# Shaping a minibinder against a DUF3024 protein

The target is a DUF3024 domain-containing protein from Paenibacillus.

Target sequence: MDHFTIKRICSILDGYISLKIPADLRGEVRITYHIGDRTVTMSEERPDWTERMWDSTEFVQFRLEDHAWAVYTKSDGNEWRSLSTITPSRHFEEVLEQVEMDTSEVIWVT

The site combines nonpolar target residues, including Y16, L19, P22, L25, M101 and W108, with charged ones such as K20, D24, E28, R46, E97 and E100. An 88-residue minibinder meets it with its first two helices.

Starting binder sequence: MSEEERRERFIRRFERLLTDFLRNYRGIVELYRETGAGKPAFWSALAVYRHLRHLLREAGRRYRRDPRYRRLARLFREVEAAFREVLQ

Computed backbone of the complex, before any changes:
């Protein structure tokens, strides 16, 4: 991805995460992301109070395919599988909103 | 920390988060349901709900025999009820 596209995605995700995770929840759960060449991977982090660390789990990946963002999930914990209930879009924010709503309840499951 | 101390901290924390939701977020969910207003605050409420759901599952795995579990589950059902018409 080019530098402009990366900056735009970071801006969208930073704003989304800031609004989604209020201050009183920030000690309980975190959302982080990693931007690859044609991918954006989001992880959910939760404290492991026994180990005094944050456990991180990748749970959703956006893939830029044919000029549109498609969504993948880890249904069995090890393999990314495409999620056909999400309509691909050239606009990252449109796909992100569908992921947030998760109307099929298959993305935010942990 | 001992297992008993971990259980007490978890239950106290989970109950606090449940009661805070019912005080602070239930109205936000109802406003969004009725009017569509307040989408960013609704996203916060949804994030809290999903975390409470996670904590109930953890309580069911680890602490199902604790007498306080029934109260935690009852409070969570009140939280869940707030979302019933929004998420359907």
């Amino acid at each position: 991805m080019d530098h402009f596209t990366i900056k735009r995605i970071c801006s969208i995700l930073d704003g989304y995460i800031s609004l989604k995770i209020p201050a009183d929840l920030r000690g309980e759960v975190r959302i982080t992301y990693h931007i690859g060449d044609r991918t954006v991977t989001m992880s959910e982090e939760r404290p492991d109070w026994t180990e005094r660390m944050w456990d991180s789990t990748e749970f959703v990946q956006f893939r830029l395919e044919d000029h549109a963002w498609a969504v993948y999930t880890k249904s069995d914990g090890n393999e990314w599988r495409s999620l056909s209930t999400i309509t691909p879009s050239r606009h990252f924010e449109e796909v992100l909103e569908q992921v947030e709503m998760d109307t099929s309840e298959v993305i935010w499951v942990t | 920390m001992s297992e008993e101390e971990r259980r007490e901290r978890f239950i106290r924390r989970f109950e606090r988060l449940l009661t805070d939701f019912l005080r602070n977020y239930r109205g936000i969910v109802e406003l969004y349901r009725e009017t569509g207003a307040g989408k960013p605050a609704f996203w916060s409420a949804l994030a809290v709900y999903r975390h409470l759901r996670h904590l109930l599952r953890e309580a069911g795995r680890r602490y199902r025999r604790d007498p306080r579990y029934r109260r935690l589950a009852r409070l969570f059902r009140e939280v869940e009820a707030a979302f019933r018409e929004v998420l359907q």

All structures and outcomes here are computed rather than measured, with each effect judged by comparing predicted interfaces. Each step edits the working design, meaning the best binder so far.

## The charged contacts and the start of helix 2

Binder R6 grazes target T50, R13 forms a salt bridge with target E28, and R53 hydrogen-bonds to the backbone of target W108. Does R6M/R13M/R53A hurt binding?

Yes, predicted binding suffers badly, and the binder can no longer be placed with confidence. Losing the polar contacts of R13 and R53 is a plausible cause, though no edit can be singled out.

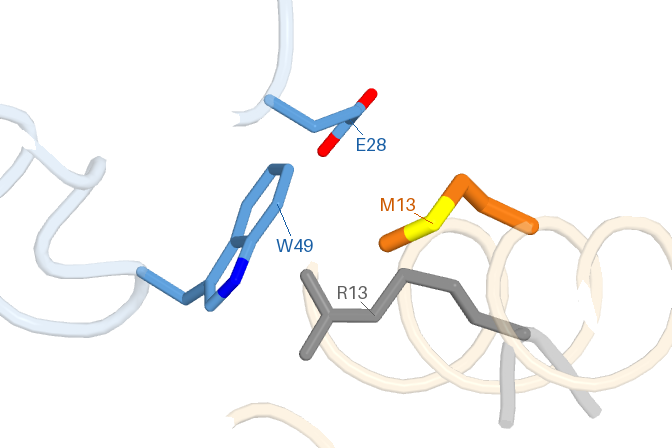
R13M near target E28 and W49, with the old side chain gray, the new one orange and target residues blue. These views use one predicted model apiece and draw its polar contacts as dashes; the text counts only contacts that most of the models share.

How would you describe the impact of P40I, which replaces a proline resting on target L19 at the start of the binder's helix 2?

Strongly negative, the prediction says. Isoleucine still touches L19, so the contacts do not explain the drop.

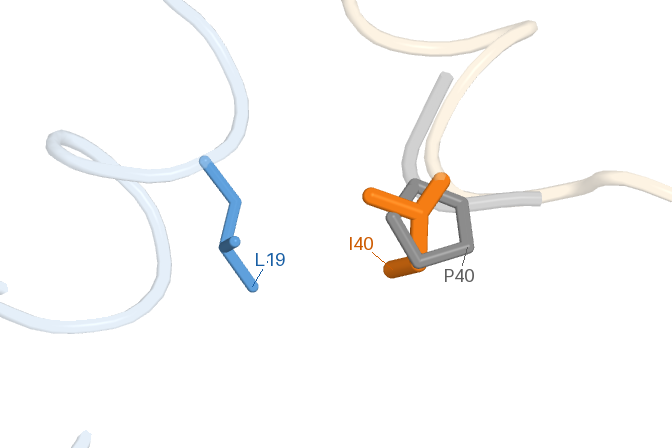
P40I beside target L19.

Binder W43 lies against target Y16 and E100, while R53 and R57 hydrogen-bond to the target backbone at W108 and V109. Does W43L/R53Y/R57Q outperform the working design?

No, it is predicted to underperform by a wide margin, with no reliable binding position. Giving up a broad aromatic ring and both long hydrogen-bond donors probably removes too much support from helix 2.

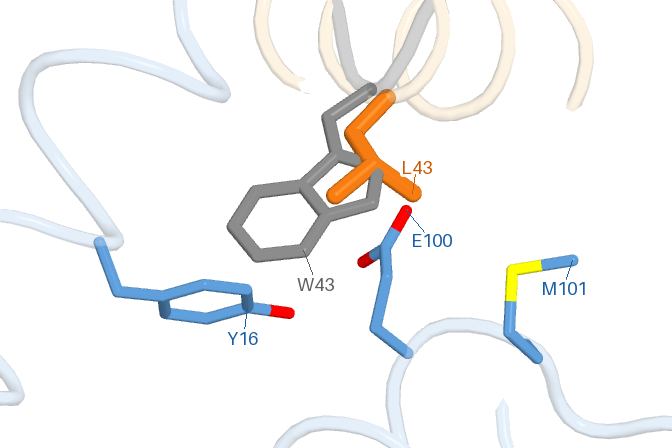
W43L with target Y16, E100 and M101, the variant overlaid on the earlier design's pose.

Is R57Q alone, which replaces the arginine bonded to the backbone of target V109, a gain, a loss or neutral?

A large predicted loss, leaving the binder's placement uncertain. Glutamine can donate hydrogen bonds too, but it is shorter and uncharged, which suggests that reach or positive charge matters near the end of the target chain.

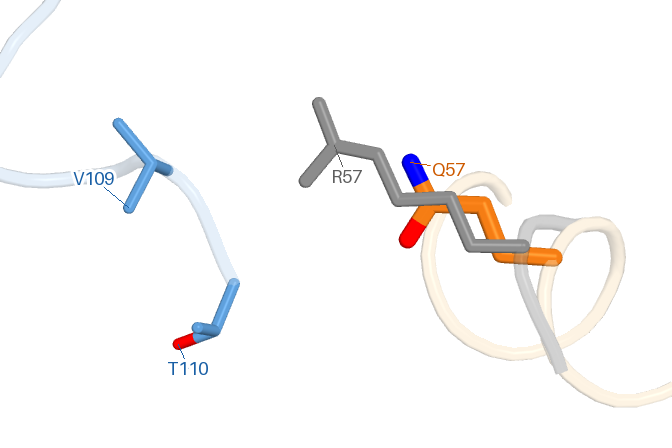
R57Q near target V109 and T110.

Binder R13 pairs with target E28, R16 brushes that same glutamate, and L46 lightly meets target E100. Does R13M/R16K/L46M impair binding?

Yes, modelled binding is severely impaired, and no dependable pose emerges. Suspicion falls on the lost salt bridge, since both variants containing R13M fare poorly, but each has other edits too.

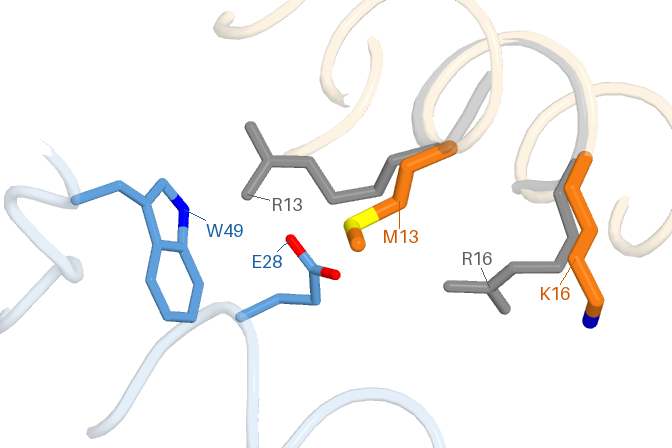
R13M and R16K with target E28 and W49, the variant overlaid on the earlier design's pose.

## The target surface from L19 to L25

Binder A47 sits against target K20. Does A47D hurt binding?

Yes, greatly, according to the prediction, which finds no convincing placement. An aspartate beside a lysine may look attractive, but this spot probably has too little room or water for a carboxylate, and nearby target E100 may repel it.

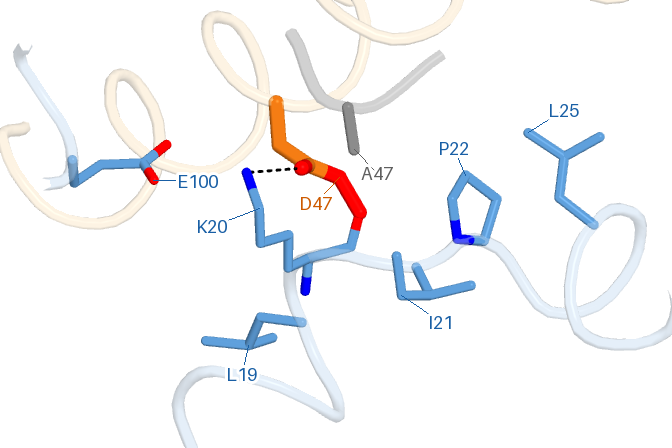
A47D among target L19, K20, I21, P22, L25 and E100.

What is the impact of V48A, which trims a binder valine that leans on target L25?

Negative, in the computed comparison. Alanine still reaches L25, but binder H51 loses its contact with that leucine. The smaller side chain likely loosens the surrounding packing.

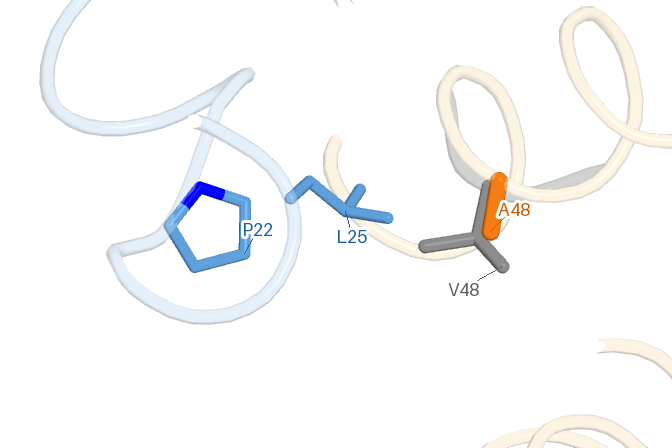
V48A beside target P22 and L25.

Binder S44 hydrogen-bonds to the backbone of target L19 and touches target P22. Does S44T outperform the working design?

Yes, it is predicted to bind better, and S44T is carried forward. Threonine keeps both interactions while adding a methyl group. Elsewhere, binder R13 gains a salt bridge and a backbone hydrogen bond with target D24, and binder L17 meets target L25. The added bulk may seat the binder in a way that suits helix 1.

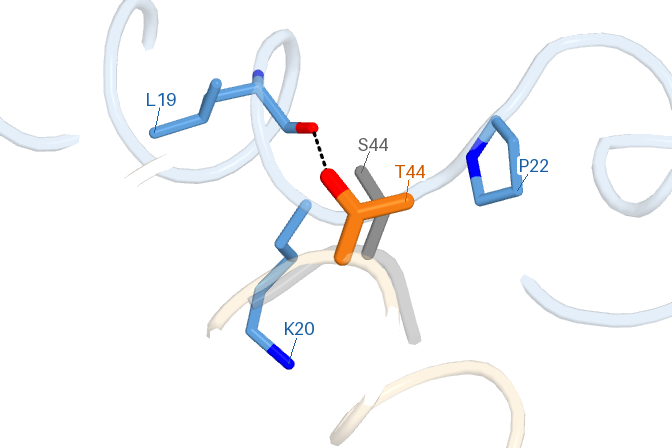
S44T with target L19, K20 and P22.

Binder P40 still rests on target L19. Would you call P40L a gain, a loss or neutral?

A loss in predicted binding, and a large one. Leucine keeps the L19 contact, as isoleucine did, so the contacts offer no explanation. Proline may help shape the start of the helix in this particular sequence.

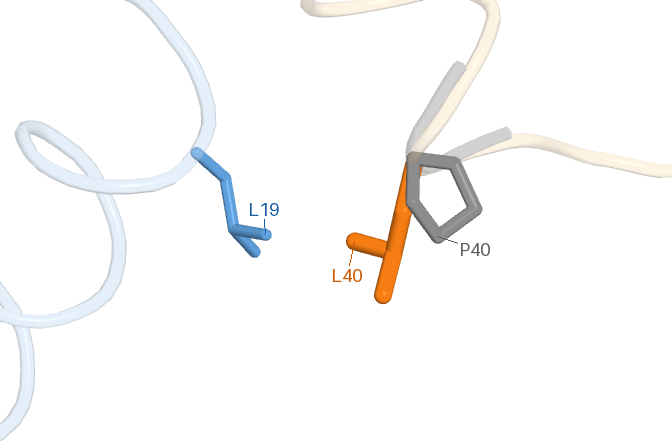
P40L beside target L19.

## Along the face of helix 2

Does F42L, which replaces the binder ring lying against target M101, impair binding?

Yes, computed binding is much weaker. Leucine makes no lasting target contact, and the pose shifts. Binder R13 loses its salt bridge to target D24, while binder P40 and W43 part from target L19 and E97, respectively. The phenylalanine seems to brace the wider interface.

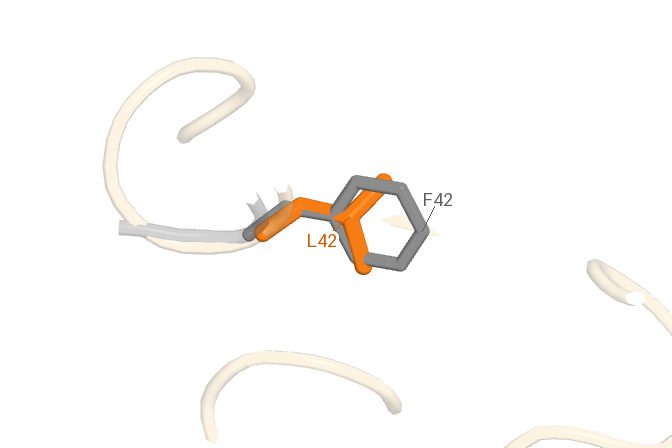
F42L, with the old binder overlaid on the new pose and no target residue near enough to draw.

Binder L46 skims target E100, A47 adjoins target K20, and R53 bonds to the backbone of target W108. Does L46M/A47L/R53K hurt binding?

Yes, it is expected to hurt considerably. The binder moves, with M46 against target V109, L47 against target E44 and W108, and K53 lacking a steady partner. Binder R13 and L17 trade target D24 and L25 for E28, and binder R6 approaches the like-charged target R52. Bulk at position 47 may force the move, although the other edits could contribute.

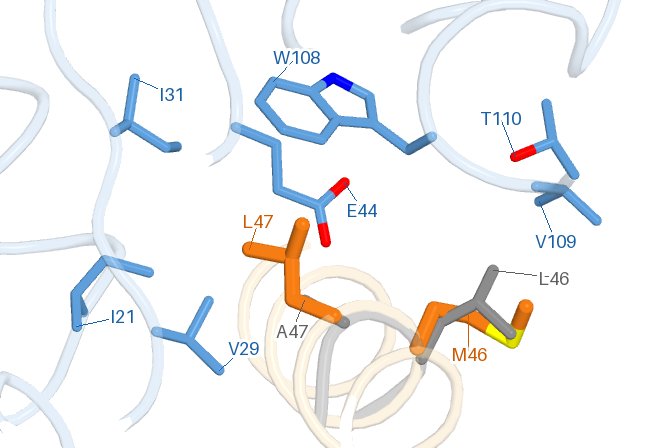
A47L and L46M with target I21, V29, I31, E44, W108, V109 and T110, the old binder overlaid on the new pose.

Binder W43 now touches target Y16, L19, E97 and E100, V48 meets target P22 and L25, and L55 just reaches target E28. How would you describe the impact of W43Y/V48Y/L55H?

Very negative, by prediction, with no trustworthy pose. Tyrosine may cover too little surface in place of tryptophan and take up too much room in place of valine, but the effects cannot be separated.

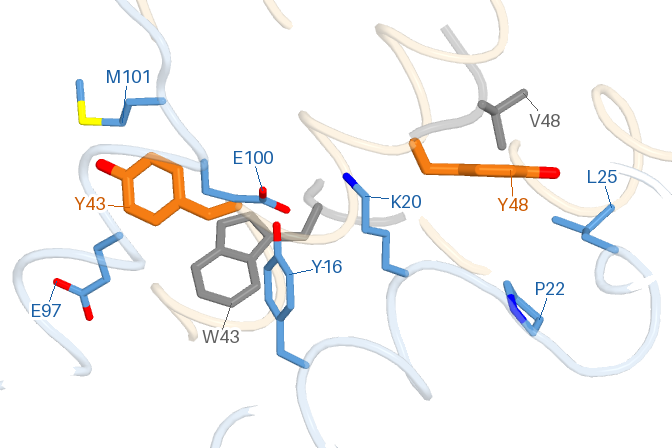
W43Y and V48Y with target Y16, K20, P22, L25, E97, E100 and M101.

Binder R50, though close to the positive target K20, holds target E100 by a salt bridge and a backbone hydrogen bond and lies along target W108. Binder L46 grazes E100, and H54 touches target R46. Does L46Y/R50Y/H54D outperform the working design?

No, its modelled binding falls far short, and its position is unresolved. Tyrosine cannot reproduce arginine's charge pairing, and any attraction between the new aspartate and target R46 apparently fails to rescue the combination.

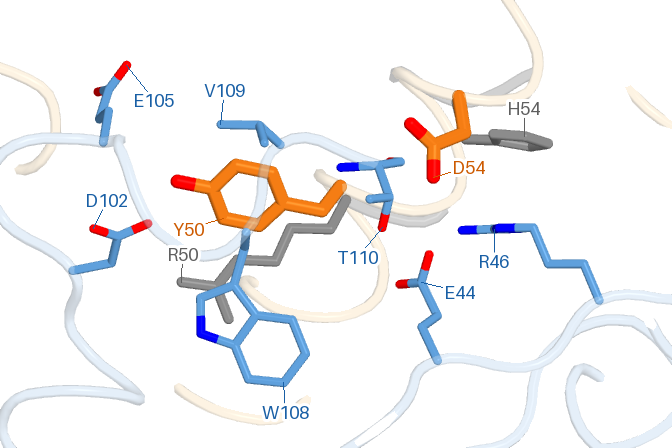
R50Y and H54D with target E44, R46, D102, E105, W108, V109 and T110, the variant overlaid on the earlier design's pose.

## Helix 1 and the rim of the interface

Binder R16 now forms a salt bridge with target D24, P40 touches target L19, and E58 has no steady target partner. Does R16E/P40L/E58Q impair binding?

No, predicted binding improves, and all three edits join the working design. L40 keeps the L19 contact, E16 and Q58 have no lasting hold on the target, and binder R9 gains a salt bridge with target E51. Since P40L alone was strongly unfavorable, its companions evidently matter, perhaps by redistributing surface charge. Neither can take individual credit.

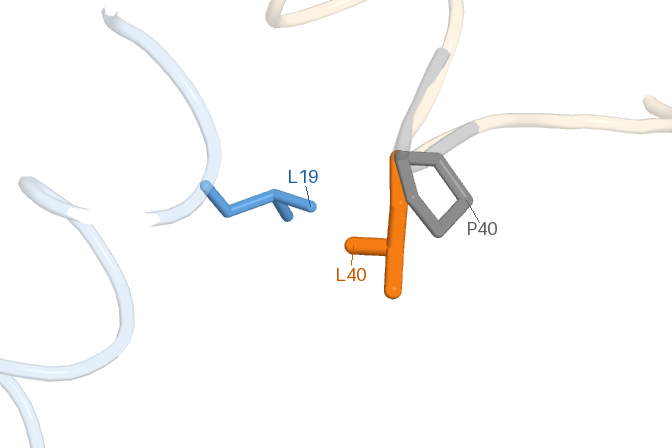
P40L, one of this step's edits, beside target L19.

Binder R7 makes no consistent contact with the target. Is R7K a gain, a loss or neutral?

Neutral, as predicted, and it is not kept. Lysine also stays clear of the target and preserves the charge, which probably explains the lack of effect.

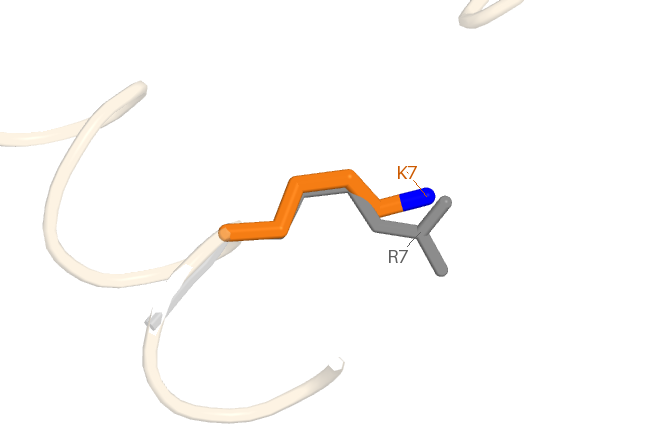
R7K, with no target residue near enough to draw.

Binder R6 brushes target W49, L40 rests on target L19, and the loop residue Y63 has no steady target contact. Does R6W/L40I/Y63L hurt binding?

Yes, predicted binding declines. I40 retains L19, neither W6 nor L63 engages the target, and binder L87 gains a contact with target M101. These contacts do not clearly account for the decline.

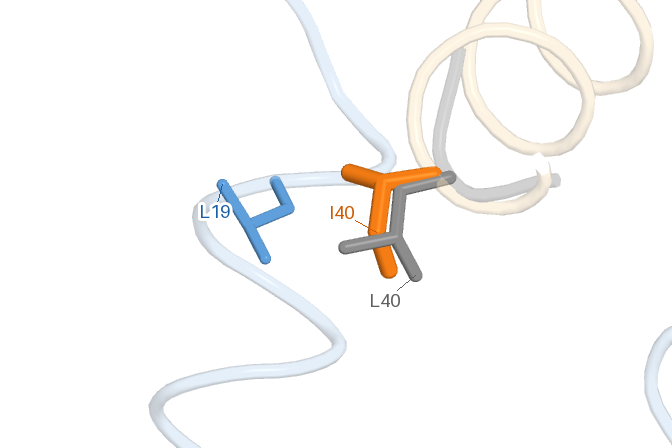
L40I beside target L19.

What impact does L18A have, shortening a helix 1 leucine with no regular target contact?

A negligible one on computed binding, so the working design stays. Alanine does not engage the target either. Binder R6 gains a hydrogen bond to the backbone of target W49 while binder V48 leaves target P22, changes that may be minor or may offset each other.

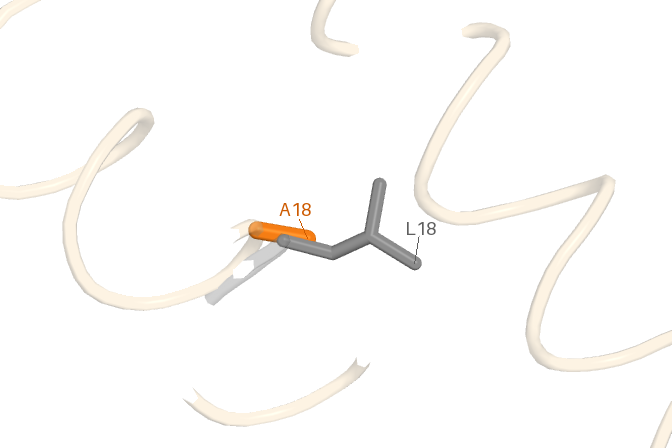
L18A, with no target residue near enough to draw.

Binder R7 and I11 lack steady target partners, and L40 touches target L19. Does R7K/I11F/L40P outperform the working design?

No, they are predicted to perform alike, and the edits are not adopted. K7 and F11 remain unengaged, the restored proline touches L19, and binder V48 loses target P22. This suggests that leucine at position 40 is not essential to the earlier gain.

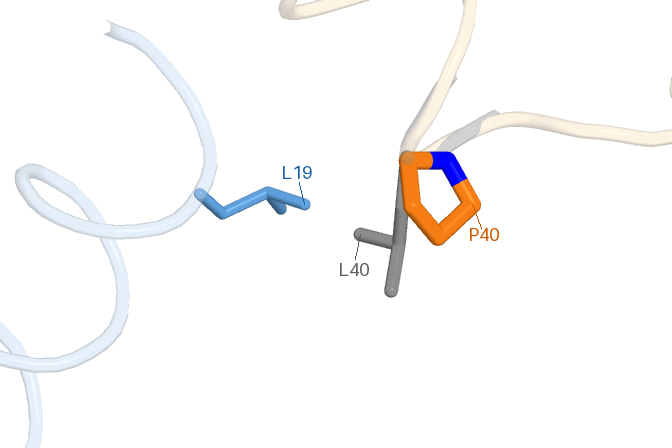
L40P beside target L19.

## The interface as a whole

The best design overall carries R16E/P40L/S44T/E58Q. Its interface is confidently modelled, and it is predicted to bind far better than the start.

Final binder sequence: MSEEERRERFIRRFEELLTDFLRNYRGIVELYRETGAGKLAFWTALAVYRHLRHLLRQAGRRYRRDPRYRRLARLFREVEAAFREVLQ

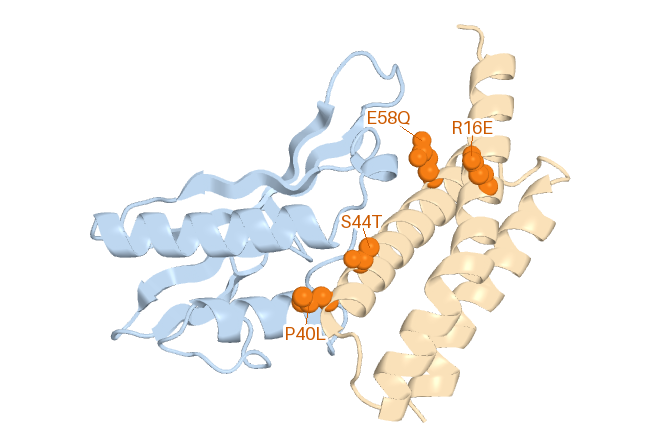
The final complex, with the target pale blue, the binder pale orange and side chains that differ from the start as orange spheres.

What does this target want from a binder?

The predictions favor a helix 2 with closely fitted side chains. Single edits support phenylalanine at binder position 42 against target M101, threonine at 44 against target L19 and P22, alanine over aspartate at 47 beside target K20, valine over alanine at 48, and arginine at 57 reaching the backbone of target V109.

Combined edits suggest, less directly, keeping the broad ring of binder W43 and the arginines at 13, 50 and 53, which meet target E28, E100 and the W108 backbone. Binder R9 and K39 form salt bridges with target E51 and E97, and binder H51 hydrogen-bonds to target E28 and R46, though no edit tests them.

The predictions disfavor charge, and possibly bulk, at 47, smaller side chains at 42 and 48, and replacing the arginines that bond to the target backbone. Position 40 depends on context: proline is tolerated before and after the edits at 16 and 58, leucine only alongside them, and both isoleucine variants fare worse.